Engineer: A tryptophan at the very end of the chain marks this site on our target, a bacterial GIY-YIG domain-containing protein. The binder is a nanobody.

Target: MERGGCVYIITNYNNTTFYTGVTSDIQSRIYEHINHTHEHAFSKRYKLSKLVYYKFYPSIEEAINEEKRIKGGSRLKKITLIETLNPRWEDLYQKEVKHW

Starting binder: QVQLVESGGGVVQPGRSLRLSCAASGFTVSEYPMGWYRQAPGKQRELVAKILPFSSRTNYADSVKGRFTISRDNSKNTMYLQMNSLKPEDTAVYYCAARRFSVVAGKQEYWGQGTQVTVSS

In silico complex, binder last:
């Protein structure tokens, strides 16, 4: 069975700047963003740590392909995607993921 | 309706092995974060092992690393805990758990009823 992957979107407090990423360990990855312990320049520079979207895929290749598709899309398409899962723009790490 | 049913517990001598099963209904085991927890008499429930969707990540308590292995079999919709080199300190009721989030229901946590594992000579 192939290892899966997770596509995610993080944002700032005002929901104005988005970063799309992919990871095999969503809990650890978001923890790193919150604590700024990883050297990802864009998310660190804009203090992006609020998890507003995630989706798991059966393979890492599928997750990478979806990440590229989302990154290449418009801002409105990202907002639409987020609101399908998370219409209240809650911090999904604080409400759910950290408790896994 | 989500149900989790543990089986495979028993009484064994130190150094032996057991395999616990957690049969799931009402959801697909590979798609949700799941884990094994245990509670010894007079102690708090503790995480033993967890597995993220599609086996993207597994984690173990330090006390069981190298001895226990968590896995899932989608064809049987079942999660397993292979417990090797059992010690008296592993004696506990073992629970499986699943977590999910939905926009309508919010976060939901499901637990089985538990299966007893006793390790003694």
């Amino acid at each position: 069975m192939e290892r899966g992957g997770c596509v995610y979107i993080i944002t700032n407090y005002n929901n104005t700047t988005f970063y799309t990423g992919v990871t095999s360990d969503i809990q650890s990855r978001i923890y790193e963003h919150i604590n700024h312990t990883h050297e990802h320049a864009f998310s660190k520079r804009y203090k992006l740590s609020k998890l507003v979207y995630y989706k798991f895929y059966p393979s890492i290749e599928e997750a990478i392909n979806e990440e590229k598709r989302i990154k290449g899309g418009s801002r409105l398409k990202k907002i639409t995607l987020i609101e399908t899962l998370n219409p209240r723009w809650e911090d999904l790490y604080q409400k759910e993921v950290k408790h896994w | 309706q989500v149900q989790l049913v543990e089986s495979g517990g028993g009484v064994v001598q130190p150094g032996r092995s057991l395999r616990l099963s957690c049969a799931a209904s009402g959801f697909t085991v590979s798609e949700y974060p799941m884990g094994w927890y245990r509670q010894a008499p007079g102690k708090q429930r503790e995480l033993v092992a967890k597995i993220l969707p599609f086996s993207s990540r597994t984690n173990y308590a330090d006390s069981v690393k190298g001895r226990f292995t968590i896995s899932r079999d989608n064809s049987k919709n079942t999660m397993y805990l292979q417990m090797n080199s059992l010690k008296p300190e592993d004696t506990a009721v073992y629970y499986c758990a699943a977590r999910r989030f939905s926009v309508v229901a919010g976060k939901q946590e499901y637990w089985g009823q538990g299966t007893q594992v006793t390790v003694s000579s």

Analyst: Every structure and binding outcome here comes from computation rather than experiment. Numbering is sequential along each chain, with no antibody scheme, and the reference is the best design so far.

Engineer: The starting binder has no reliable pose to read contacts from. Is F54V/S56Y/R99W, spanning CDR2 and CDR3, neutral for binding?

Analyst: No, it is predicted to be detrimental. This design also lacks a reliable pose, so contacts cannot explain the loss.

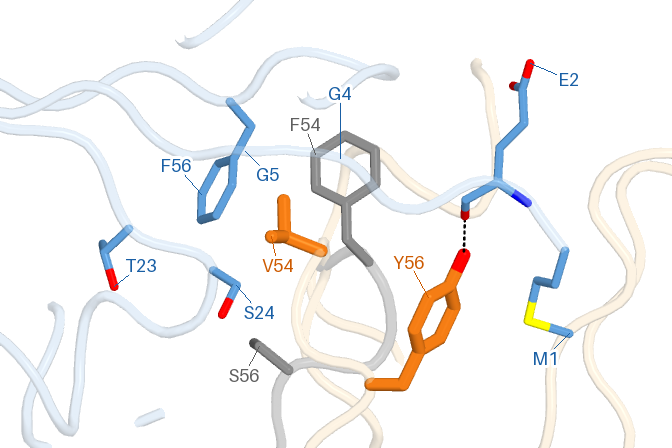
F54V/S56Y near target G4, S24 and F56, with the old binder laid onto the new pose, old side chains gray, new ones orange and target residues blue. Here and below, any dashes link polar atoms that lie close in one sampled model; the text goes by what most predictions agree on, which may be fewer bonds.

Engineer: What's the likely effect of F54Y/R57A, both in CDR2?

Analyst: Likely a large gain in binding, and this becomes the reference. Binder Y54 lies against target F56, Y57 and P58, with a backbone-to-backbone hydrogen bond to G4. Binder A57 rests on target D25. Removing the long arginine may let the loop settle, but this design alone cannot separate the substitutions.

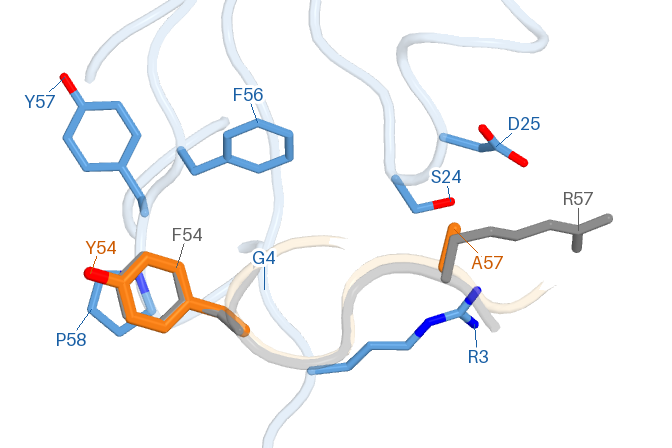
F54Y/R57A with target G4, D25, F56, Y57 and P58.

Engineer: Binder P33, in CDR1, and R99 both touch target W100, and the arginine hydrogen-bonds to the target's H99 backbone. Does P33Y/R99V bind more tightly?

Analyst: No, predicted binding is far weaker, with no dependable pose. Tyrosine may crowd the tryptophan, and valine's side chain cannot hydrogen-bond.

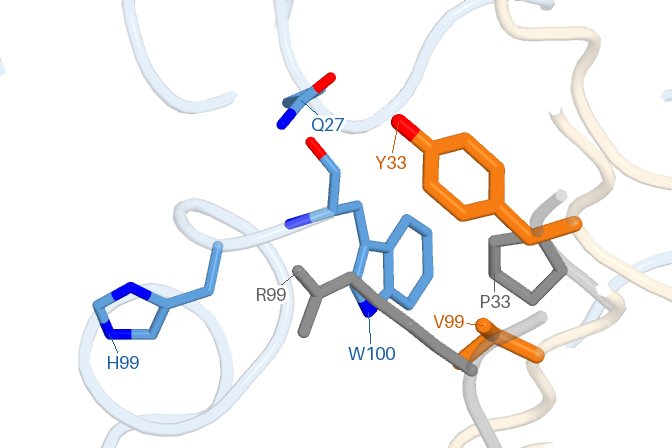
P33Y/R99V with target Q27, H99 and W100.

Engineer: Binder Y54 covers target F56, Y57 and P58. Would Y54F strengthen the grip?

Analyst: No, modelled binding stays roughly where it is, and the reference keeps tyrosine. Phenylalanine makes the same contacts, so the hydroxyl looks dispensable. This design differs from the start only by R57A, which credits the earlier gain to that substitution.

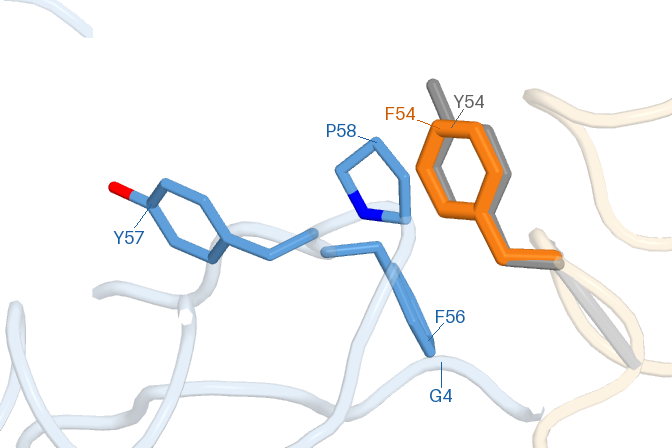
Y54F with target G4, F56, Y57 and P58.

Engineer: Binder S55 grazes target R3, and A57 meets target D25. Would S55T/A57S be worth keeping?

Analyst: No, computed binding declines. T55 only brushes target R3 and G4, while S57 stays against D25 and adds a hydrogen bond to it. The contacts don't explain the decline, though a new hydrogen bond need not repay the cost of displacing water.

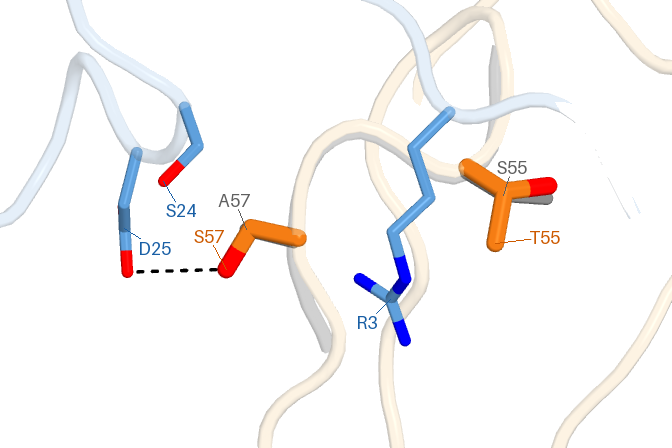
S55T/A57S with target R3, S24 and D25.

Engineer: Binder P33 sits on target W100, Y54 on the F56 patch and A57 on D25. Is P33I/Y54F/A57L a downgrade?

Analyst: Yes, a large predicted downgrade, and the pose becomes uncertain. Y54F is neutral alone, so added bulk at 33 or 57 is the likelier cause.

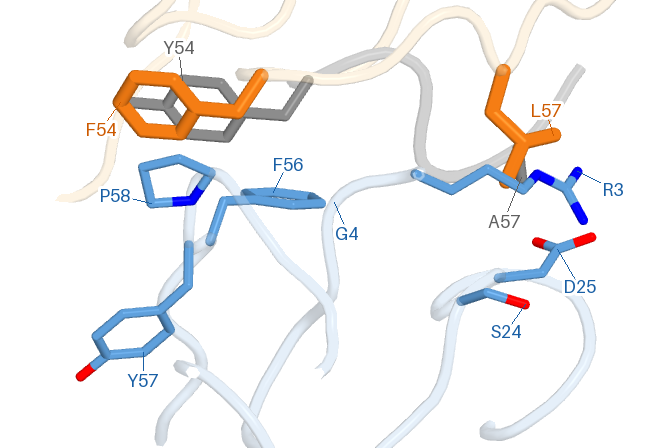
Y54F/A57L with target D25, F56, Y57 and P58.

Engineer: Is Y54L/A57Y, at those same contacts with the target's F56 patch and D25, a neutral change?

Analyst: No, it is predicted to be very detrimental, leaving no trustworthy placement. Leucine lacks the flat ring, and tyrosine may not fit where alanine does.

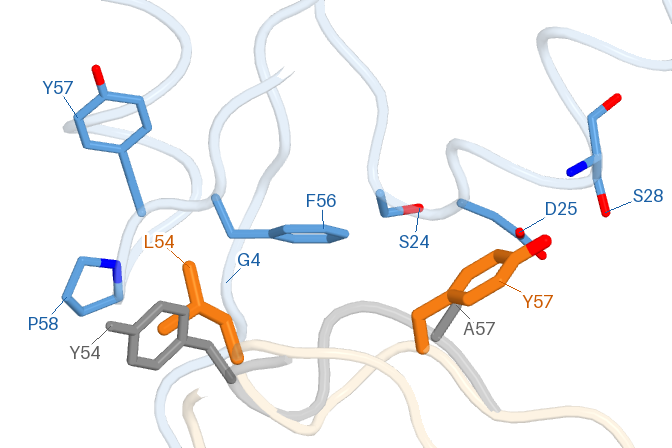
Y54L/A57Y laid onto the reference pose, with target D25, F56, Y57 and P58.

Engineer: Binder K50, in CDR2, hydrogen-bonds to target Q27 and the W100 backbone. What's the likely effect of K50R/A57I, which also changes the alanine against D25?

Analyst: Likely a large loss in binding, with no clear pose. Arginine may miss lysine's bonding geometry, or branched isoleucine may crowd the aspartate.

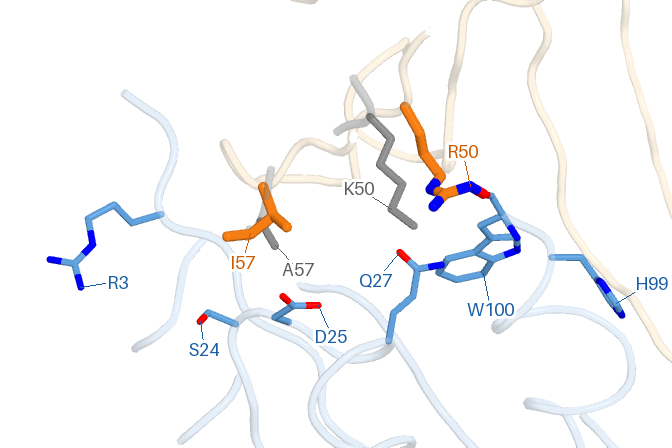
K50R/A57I with target D25, Q27 and W100.

Engineer: Binder Y54 lies on the F56 patch. In CDR3, R99 engages target H99 and W100, while K107 skims target K95. Does Y54F/R99H/K107T bind more tightly?

Analyst: Yes, it is predicted to, and it becomes the reference. F54 preserves the ring's contacts. Binder H99 touches W100 but lacks arginine's hydrogen bond, T107 brushes target K95 and E96, and binder V103 gains contact with target L85. Removing a positive charge near K95 may help, though the substitutions arrive together.

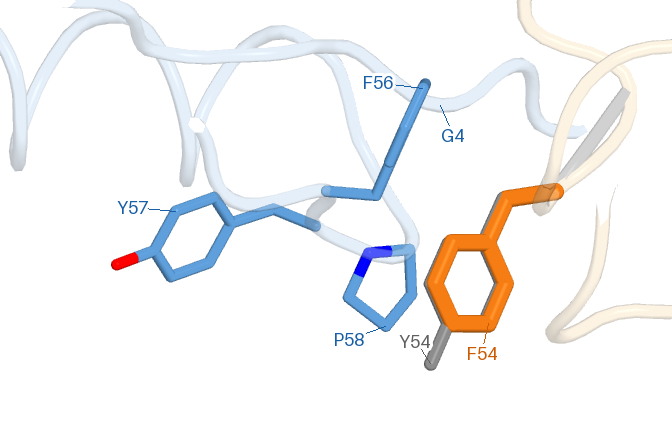
Y54F with target G4, F56, Y57 and P58.

Engineer: Binder F54 now covers target F56, Y57 and P58. Would F54I strengthen the grip?

Analyst: No, it greatly weakens the modelled grip, and no convincing pose remains. Hydrophobicity alone seems insufficient, as this patch probably suits a broad aromatic face better than a branched chain.

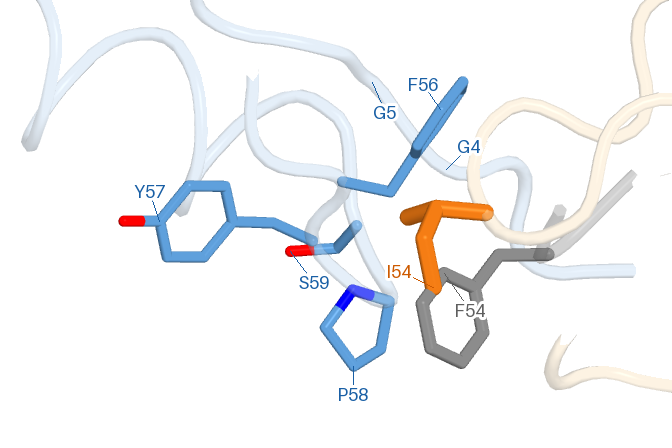
F54I laid onto the reference pose, with target G4, F56, Y57 and P58.

Engineer: Binder N59, in CDR2, hydrogen-bonds to target D25. Would N59T be worth adopting?

Analyst: No, expected binding declines. Threonine makes no steady contact with the target, probably because it is too short to reach the carboxylate.

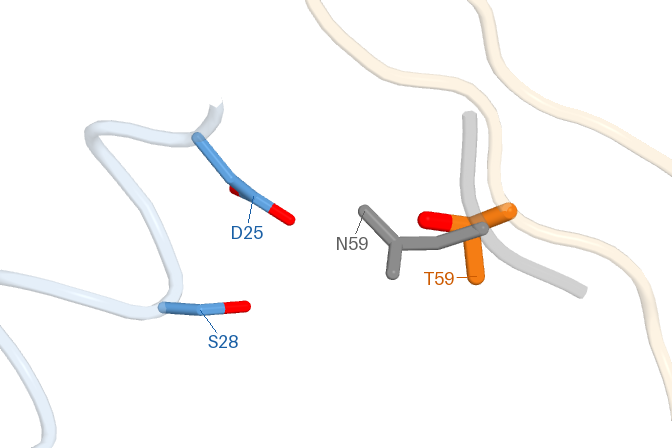
N59T with target D25 and S28.

Engineer: Binder S56 nestles against target G4 and S24, hydrogen-bonding to the S24 backbone. Should S56T count as a downgrade?

Analyst: Yes, a predicted downgrade. Threonine retains those interactions and also touches target G5 and F56, so lost contacts are no explanation. Its extra methyl may strain a snug fit.

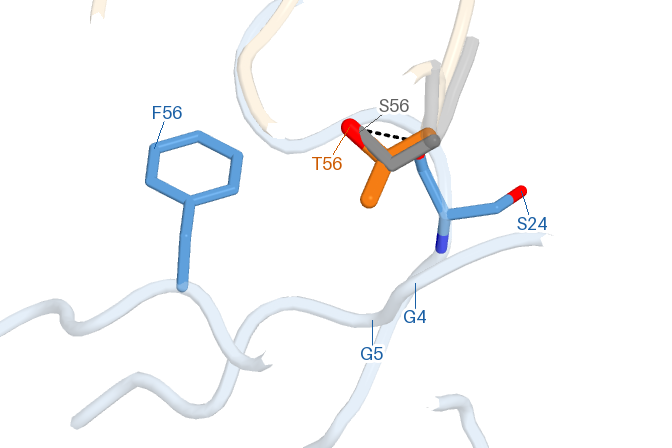
S56T with target G4, G5, S24 and F56.

Engineer: Binder L52, in CDR2, spans target D25 and W100, and N59 bonds to that aspartate. Is L52Y/N59S neutral?

Analyst: No, it is computed to be strongly detrimental, with the pose unresolved. Tyrosine may overfill leucine's space, and serine may fall short of D25.

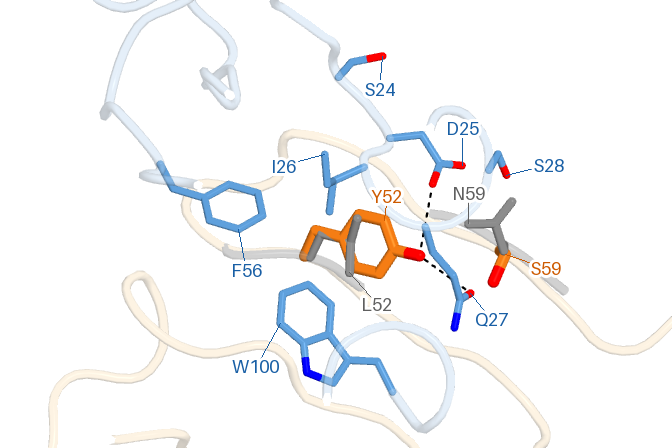
L52Y/N59S with target D25, Q27 and W100.

Engineer: Back at the binder serine beside target G4 and S24, what's the likely effect of S56L?

Analyst: Likely a large loss in binding, without a credible pose. Leucine adds bulk and removes the hydroxyl. Together with the milder loss for threonine, that suggests a cramped polar spot.

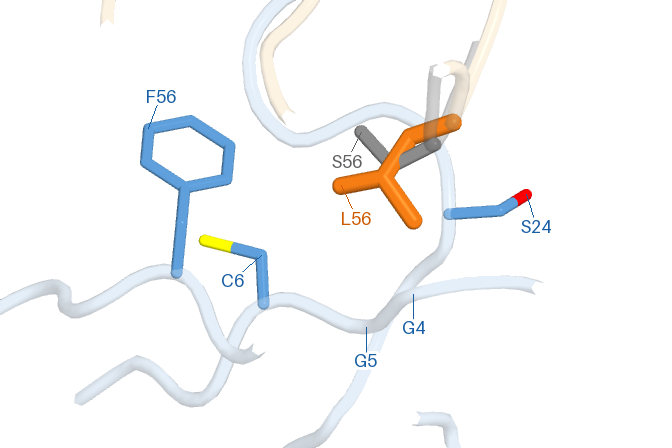
S56L with target G4, G5, S24 and F56.

Engineer: Binder F54 meets the target's F56 patch, S56 its S24 backbone, and binder H99 its W100. Does F54Q/S56G/H99N bind more tightly?

Analyst: No, modelled binding is much weaker, and the placement is uncertain. Losing either ring or the serine hydroxyl could contribute, and glycine may loosen the loop.

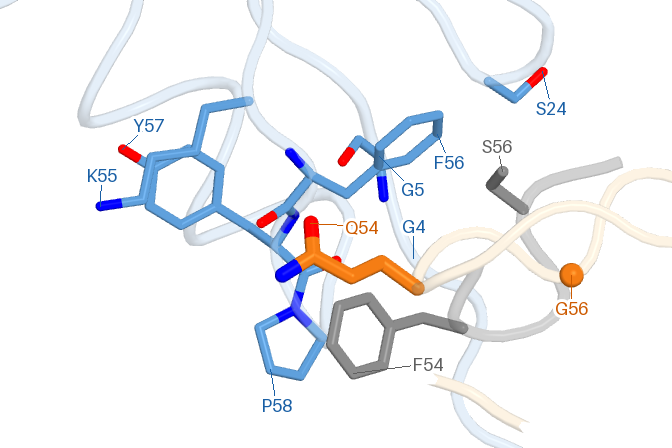
F54Q/S56G laid onto the reference pose, with target G4, S24, F56 and P58.

Engineer: Binder H99 leans on target W100. Would H99R strengthen the grip?

Analyst: Yes, predicted binding strengthens, making this the reference. R99 forms a salt bridge with target E96, and binder T107 hydrogen-bonds to that glutamate. Binder V103 shifts from target L85 and P87 to N86. Charge pairing plausibly drives the gain. This design differs from the earlier, neutral Y54F design only by K107T, so threonine appears to help too.

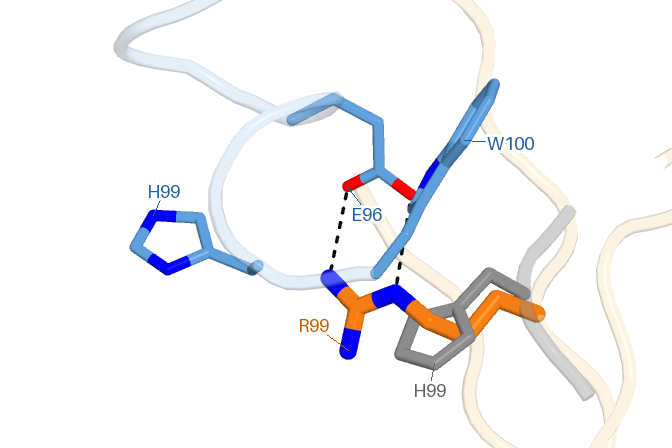
H99R with target E96, H99 and W100.

Engineer: Binder K50 holds target Q27 and W100, while R99 and T107 share target E96. Would K50R/R99E/T107R be worth keeping?

Analyst: No, computed binding falls sharply, with no firm pose. Glutamate at 99 could repel E96, although either new arginine might also disturb the fit.

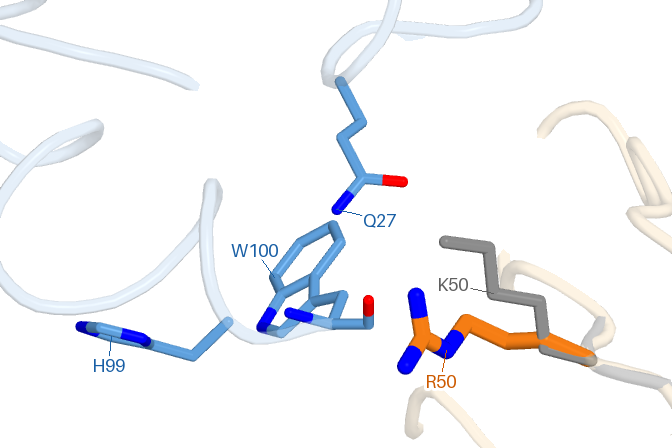
K50R laid onto the reference pose, with target Q27, H99 and W100.

Engineer: Binder P53, in CDR2, presses on target F56. Is P53M/R99Y/T107Y, which also replaces the partners of target E96, a downgrade?

Analyst: Yes, a severe one in the prediction, with no pose to rely on. Tyrosine cannot supply the salt bridge, and methionine lacks proline's backbone constraint. Either could matter.

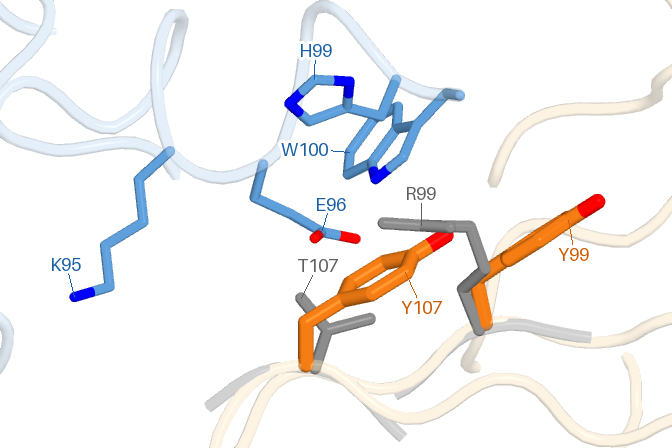
R99Y/T107Y laid onto the reference pose, with target K95, E96, H99 and W100.

Engineer: Is P53V alone, at that contact with target F56, neutral?

Analyst: No, it is predicted to be highly detrimental, and the binder has no settled placement. Valine is similar in size, so proline's ring probably matters for shaping CDR2 against F56.

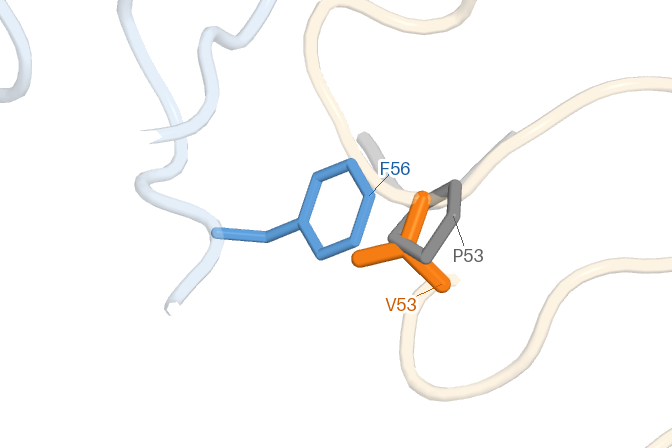
P53V laid onto the reference pose, with target F56.

Engineer: Which design ranks highest overall?

Analyst: The one produced by H99R. Positions 54 and 99 end as they begin, so its net change is R57A/K107T. Its predicted binding is far better than the start's, with moderate confidence in the interface.

Final binder: QVQLVESGGGVVQPGRSLRLSCAASGFTVSEYPMGWYRQAPGKQRELVAKILPFSSATNYADSVKGRFTISRDNSKNTMYLQMNSLKPEDTAVYYCAARRFSVVAGTQEYWGQGTQVTVSS

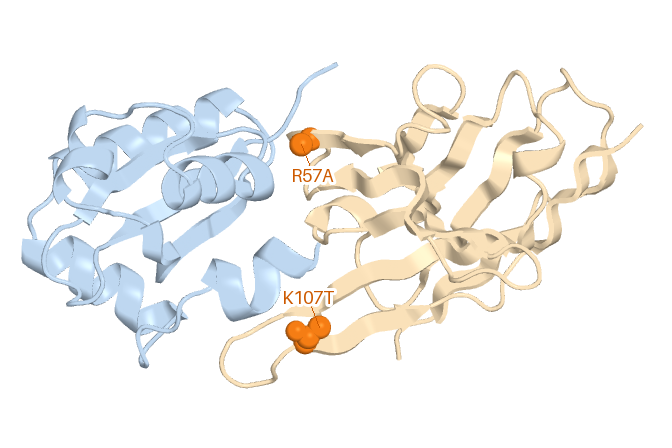
The final complex, with the target pale blue, the binder pale orange and the R57A/K107T side chains as orange spheres.

Engineer: What does this target want from a binder?

Analyst: The predictions favor a closely fitting CDR2. That means proline at 53 and phenylalanine or tyrosine at 54 against the target's F56 patch, serine at 56 for its S24 backbone, and alanine at 57 against its D25. Asparagine is favored at 59, although its bond to D25 is not evident in the final model.

Binder P33, K50 and L52 surround target W100, though their substitutions always come with others, leaving each one's importance uncertain. In CDR3, the predictions favor positive R99 and small, polar T107 facing target E96. Binder F101 adds nonpolar contact with target L92, K95 and E96, as V103 does with N86, but neither is varied.

For predicted binding, avoid extra bulk at binder 56 or 57, a nonaromatic residue at 54, losing the proline at 53, and probably negative charge facing target E96.